# A minibinder for a MaoC-like domain

The target was a MaoC-like domain-containing protein from Actinomycetota.

Target sequence: MDPGTLIPPLLRRIELPDMIAYAGATWDWHRLHYAPEGLDRPVVDGQLFGALLAEQLQNWLGPRARVVRLRFRFRSMVFAGETVRCTGRVTGHDGGLITVEQQVEVVEDGRVAVAPAGAEVRPG

Starting binder sequence: MPPGTTVTILFEDENISDLFHHLPLILDAAERLVLAGQRGDPVDRARVELPDGLVADLRRRGLEVDVRVRPAN

Here is the predicted structure of the unmutated complex.
């Protein structure tokens, strides 16, 4: 896998049922109300983006890929109804270990929800 | 997760498909650490103590993880 190779992107419109399912998995329902004062819309739990980035890797390398390291820098809020795009590229390959850089962007206005993000992975 | 927070998770060698159940819980624990630091404790980079139930579940699956968090400045 050569550096510069683009990872297949993942697009996901975030709907309230998705947020509820994720909140139930973490049993932390107060996150549906994690919004700065003056905002009327539920804020997407940042942990959902971690799951989406992992899904992007699984879609690319298959369910038997192995993970050594994950990294996420959380930047901007995303609200219910917005669409995120997970993108990325291979940045290194050494000893069978592939290093990738990933990010999460909001399609509607170009906000960066998570960057830099990424992983060190081995194909399964 | 408060904006500006960086979470790094180290695994010994884990199938990515096994992570879907655990990753949200790991990130939830990291967020709780950051929020606790915002209540007055200095937190620049810290290791996350995972909830006992999550630790037990990870160990039942043979997973060992090291989670490190850098909160926003």
């Amino acid at each position: 896998m050569d550096p510069g190779t683009l990872i297949p992107p993942l697009l996901r419109r975030i709907e309230l049922p998705d947020m509820i399912a994720y909140a139930g998995a973490t049993w932390d329902w107060h996150r549906l109300h994690y919004a700065p004062e003056g905002l009327d819309r539920p804020v997407v739990d940042g942990q959902l983006f971690g799951a989406l980035l992992a899904e992007q890797l699984q879609n690319w390398l298959g369910p038997r890929a192995r993970v050594v390291r994950l990294r996420f820098r959380f930047r901007s809020m995303v609200f219910a109804g917005e669409t995120v795009r997970c993108t990325g590229r291979v940045t290194g390959h050494d000893g069978g270990l592939i290093t990738v850089e990933q990010q999460v962007e909001v399609v509607e206005d170009g906000r960066v929800a998570v960057a830099p993000a990424g992983a060190e992975v081995r194909p399964g | 997760m408060p904006p500006g927070t960086t979470v790094t998770i180290l695994f010994e060698d884990e199938n990515i498909s096994d992570l879907f159940h655990h990753l949200p819980l790991i990130l939830d624990a990291a967020e709780r650490l950051v929020l606790a630091g915002q209540r007055g404790d200095p937190v620049d980079r810290a290791r996350v103590e995972l909830p006992d139930g999550l630790v037990a579940d990870l160990r039942r699956r043979g997973l060992e993880v090291d989670v490190r968090v850098r909160p926003a400045n």

All structures and outcomes described here were predicted, and none was measured.

## E14A and L25F

Binder loop residue E14 hydrogen-bonded through its backbone to target V67, while helical L25 rested against target T26. With both mutations, predicted affinity increased, and the mutant became the working design. A14 kept the backbone bond, and F25 reached target A25 as well as T26. The broader ring may have helped, but neither mutation was tested alone.

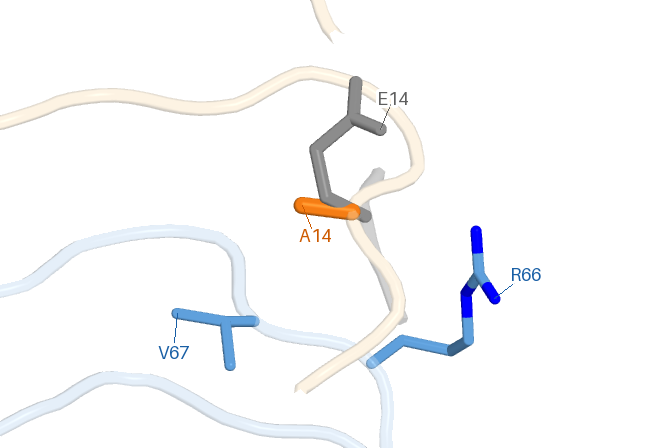
E14A beside target R66 and V67, with the old side chain gray, the new one orange and target residues blue. The close-ups each come from a single predicted structure, whose polar contacts are dashed; the text goes by what most predictions agree on, which may be fewer bonds.

## V7F and T8V

In the binder's first strand, V7 paired with the backbone of target F72, and T8 touched target R69. The calculation strongly disfavored this mutant. No reliable bound arrangement emerged. Crowding by the ring or loss of the threonine hydroxyl could have disturbed strand pairing.

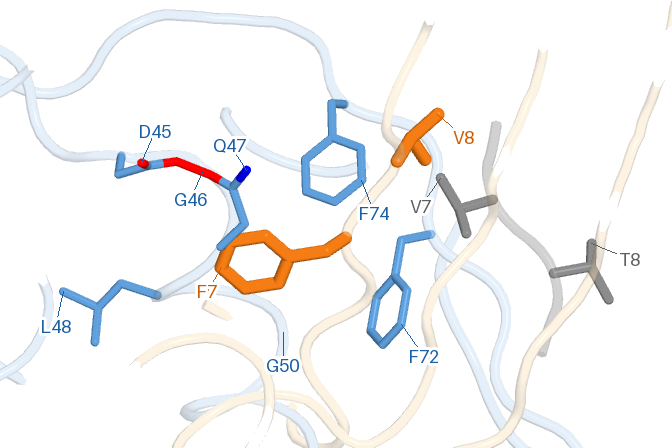
V7F and T8V laid onto the earlier design's pose, near target Q47, F72 and F74.

## T5N and L27Y

Binder strand residue T5 bonded to the backbone of target F74, and helical L27 lay against target Q47, F72 and F74. The mutant ranked far lower than the working design. It could not be placed with confidence, leaving each mutation's share unresolved.

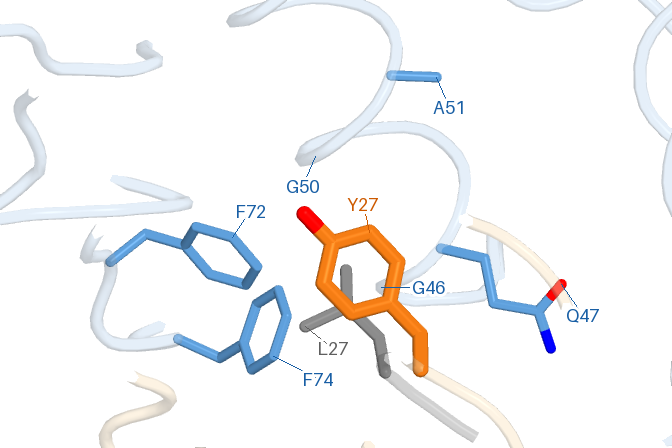
L27Y near target Q47, G50, F72 and F74.

## A14I

Binder A14 met target V67 only through backbone hydrogen bonding. Isoleucine here underperformed in silico. It kept that bond and added packing against V67, but binder D13 and S17 lost hydrogen bonds to target R66 and P63, respectively. Branching close to the backbone may have distorted the loop.

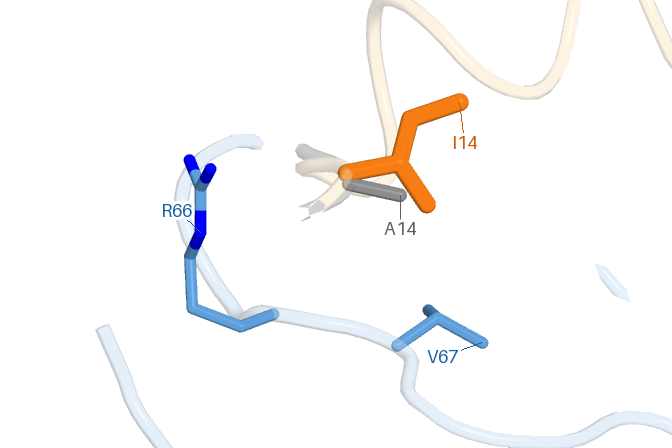
A14I beside target R66 and V67.

## T5S

This mutation removed a methyl group from binder T5, the backbone partner of target F74. Predicted affinity decreased sharply. The model gave no dependable complex to explain why, although threonine's branched side chain favors extended strands and may have steadied the pairing.

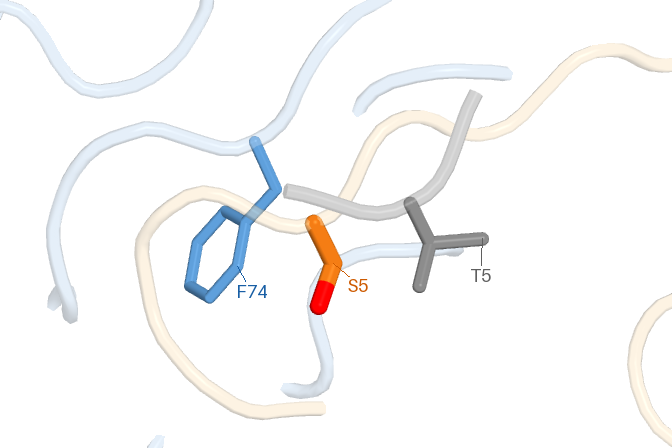
T5S beside target F74.

## V7R and E31K

Binder V7 paired with target F72. Helical E31 formed a salt bridge with target R31 and hydrogen-bonded to target Q47, close to the target's acidic D28. The mutant was expected to be a much weaker binder. Its placement was uncertain. Arginine may have put charge among aromatic rings, or lysine may have repelled target R31.

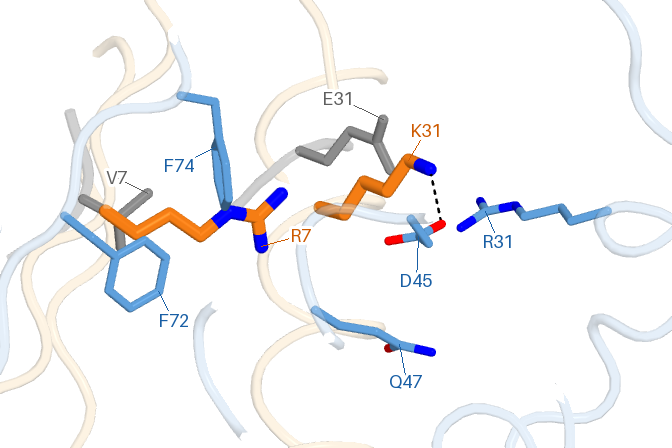
V7R and E31K with target R31, D45, Q47, F72 and F74.

## I16Y

At the start of the binder's first helix, I16 nestled among target L57, Q58, P63, A65 and V67. The tyrosine mutant ranked far lower. Y16 retained most of that packing but lost the backbone bond to target A65, and binder D13 lost its salt bridge to target R66. The rigid ring probably fitted this pocket poorly.

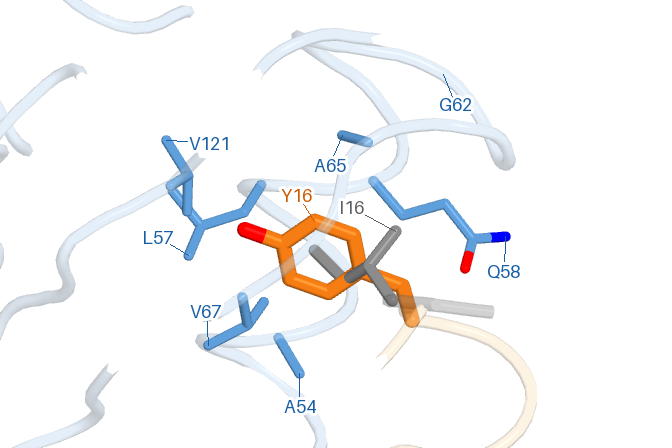
I16Y among target L57, Q58, A65, V67 and V121.

## L23Y and E31Q

On the binder helix, L23 touched target G50 and L70, while E31 engaged target R31 and Q47. Together these mutations were heavily disfavored by the calculation. No convincing binding mode remained. Tyrosine may have been too large for the site, and neutral glutamine could not preserve the salt bridge.

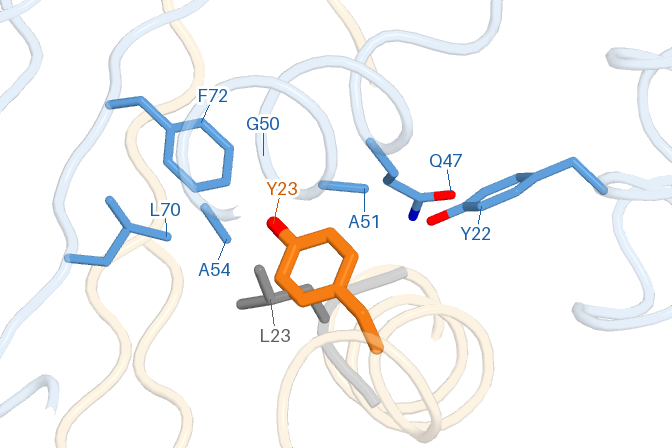
L23Y near target G50, A54, L70 and F72.

## H22I

Binder helix residue H22 had no persistent contact with the target. Its replacement outperformed the working design in silico and was carried forward. I22 made no lasting contact either, and binder S17 lost its hold on target P63, so the contacts did not explain the gain. An effect on the binder's own fold was possible.

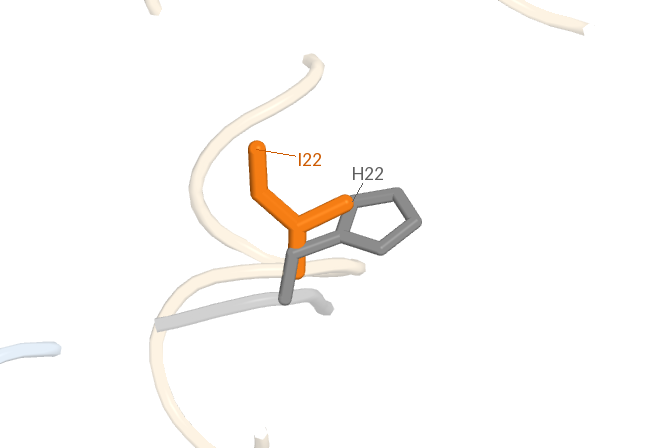
H22I, with no target residue close enough to be drawn.

## I9M and I16M

Binder strand residue I9 paired with the backbone of target L70, and I16 occupied the pocket around target L57 and A65. The double mutant ranked higher and became the working design. M9 added packing against target L70 and F72. M16 traded target V67 for V121 and gained a backbone bond to target P63. Flexible methionine plausibly reached nonpolar surface that isoleucine missed, though the separate contributions were unknown.

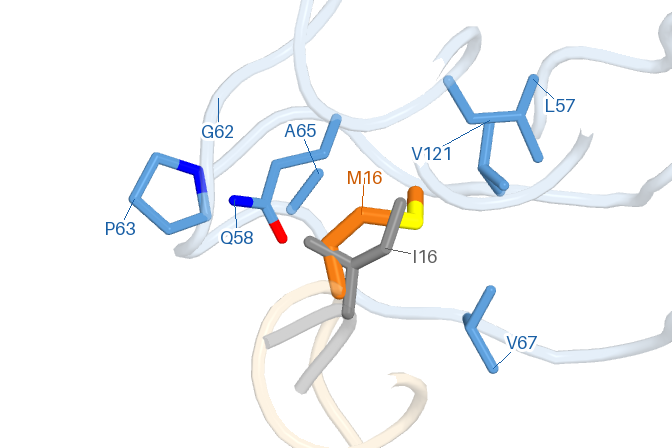
I16M among target L57, Q58, P63, A65 and V121.

## M9I and A14P

Binder M9 lay against target L70 and F72, while the A14 backbone bonded to target R66 and V67. A large decrease in predicted affinity followed these mutations. I9 kept only its backbone pairing, and P14 lost the bond to R66. Reduced packing and proline's constraint on the loop may both have contributed.

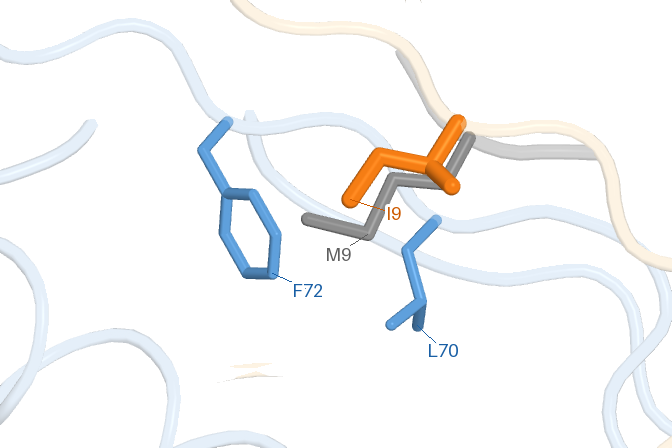
M9I beside target L70 and F72.

## V7M and M9I

Binder V7 and M9 paired with target F72 and L70, respectively, and M9 leaned on both. The ranking was essentially unchanged, so the working design stayed. M7 reached target F74, while I9 touched L70 but not F72. Added packing at one position may have offset a loss at the other.

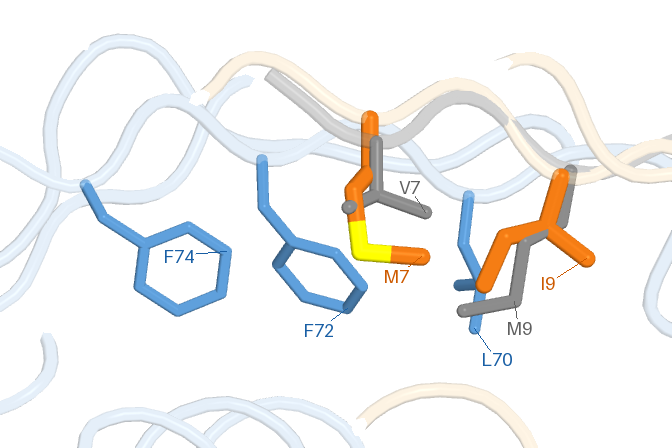
V7M and M9I with target L70, F72 and F74.

## M1L and T6M

The binder's terminal M1 touched target F74, and strand residue T6 touched target R71. This mutant underperformed by a wide margin in silico. L1 preserved its contact, but M6 shifted to target F72 and R73, and binder T8 and F11 lost contact with target R69. These changes suggested a less favorable seating of the strand.

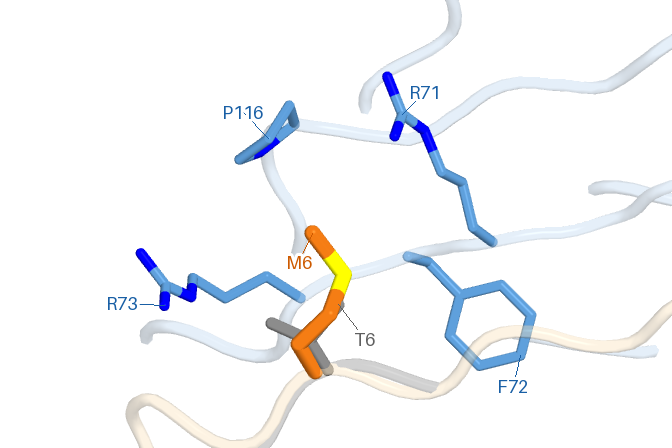
T6M near target R71, F72, R73 and P116.

## F11R and D13M

Binder strand residue F11 covered target V67 through L70, and loop residue D13 formed a salt bridge with target R66. A far weaker binder was expected from the mutant. R11 retained only backbone pairing with target V68, while M13 lay against target R66 and R122. Losing aromatic packing and charge pairing together was the likely cost.

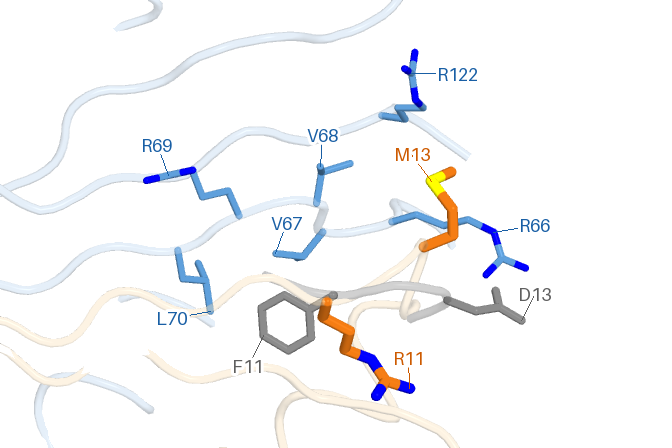
F11R and D13M with target R66 through L70 and R122.

## R32A

Binder helix residue R32 formed a salt bridge with target D28. Predicted affinity held about level with alanine, which was not adopted. A32 had no persistent target contact, suggesting that the bridge contributed little.

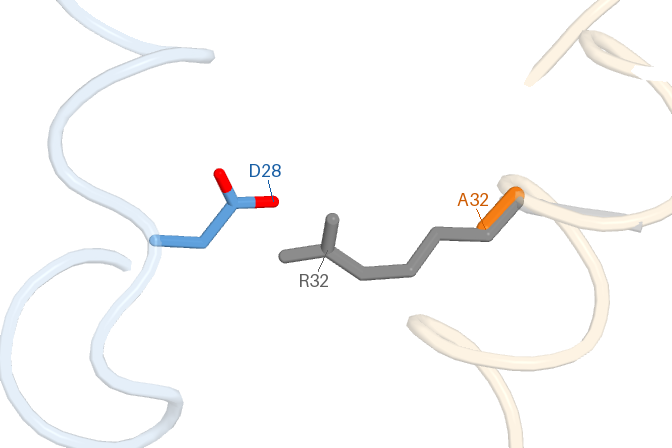
R32A near target D28.

## T5M and D28V

Binder T5 paired with target F74. The binder's helical D28 formed a salt bridge with target R31, near the target's own D28. The calculation disfavored the mutant strongly. M5 added packing on F74, and V28 touched target D28 and Q47. These contacts apparently failed to compensate for losing the bridge, threonine's strand preference, or both.

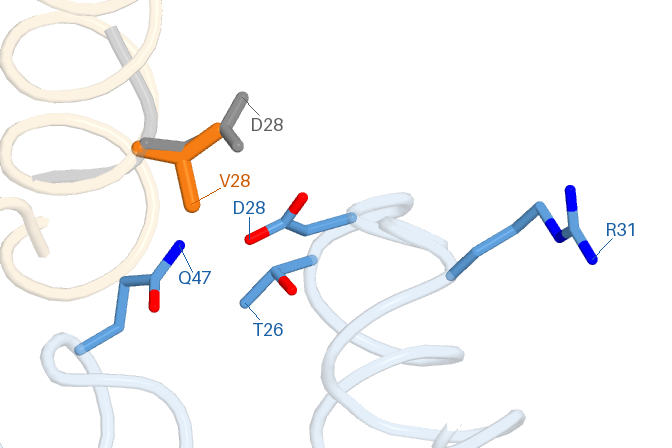
Binder D28V near target T26, D28, R31 and Q47.

## G4S and R32N

Binder G4 began the strand with backbone bonding to target F74, and R32 paired with target D28. The mutant ranked alongside the working design and was not kept. S4 preserved the bonding, whereas N32 lost the salt bridge, which again appeared dispensable.

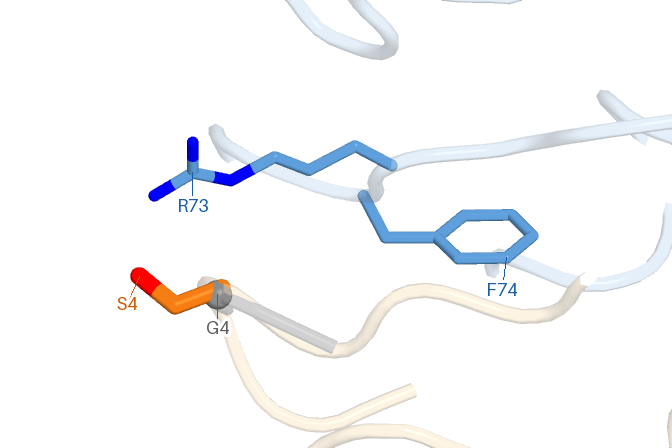
G4S beside target R73 and F74.

## A14M and L27K

Binder A14 bonded to target R66 and V67, while L27 touched target Q47 and F74. The calculation showed no clear preference, and the working design remained. M14 kept only the V67 bond. K27 formed a salt bridge with target D45 and lay along target G46 and Q47, perhaps balancing the lost contacts.

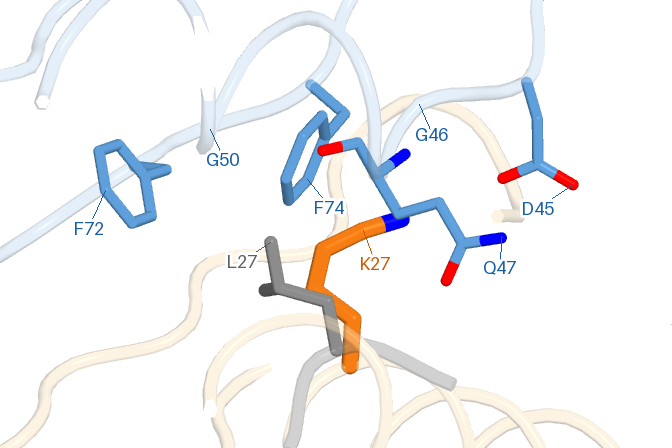
L27K near target D45, G46, Q47 and F74.

## The final design and the target's preferences

The best design carried I9M, E14A, I16M, H22I and L25F. It ranked far higher than the start, and its interface was confidently predicted.

Final binder sequence: MPPGTTVTMLFEDANMSDLFHILPFILDAAERLVLAGQRGDPVDRARVELPDGLVADLRRRGLEVDVRVRPAN

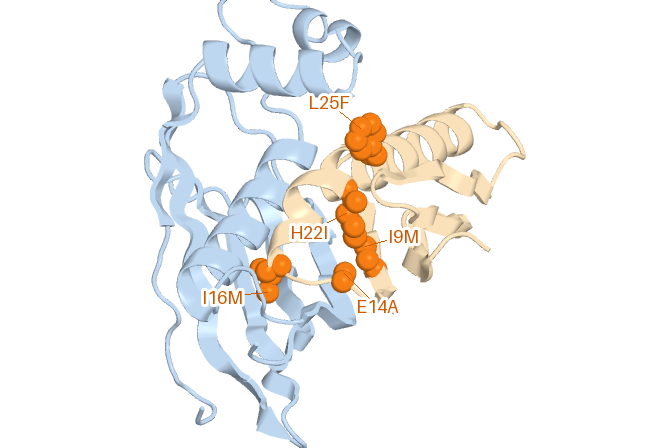
The final complex, with the target pale blue, the binder pale orange and side chains differing from the start as orange spheres.

The predictions favored a binder strand paired along target V68 to F74, with threonine at binder position 5, valine or flexible methionine at 7, and nonpolar packing from M9 and F11. In the following loop, they favored acidic D13 facing target R66 and alanine at 14. The preferred binder helix placed M16 in the pocket by target L57 and V121, L23 against target L70, and acids at 28 and 31 beside target R31. Binder I22 and F25 had no steady target contacts in the final model, and position 32 tolerated losing its charge.

The clearest things to avoid in the binder were serine at 5, tyrosine at 16 and, less severely, isoleucine at 14. Aromatic residues at 7, 23 or 27, positive charge at 7, 11 or 31, methionine at 6, proline at 14 and removal of the interface acids were also disfavored, but that evidence came only from double mutants.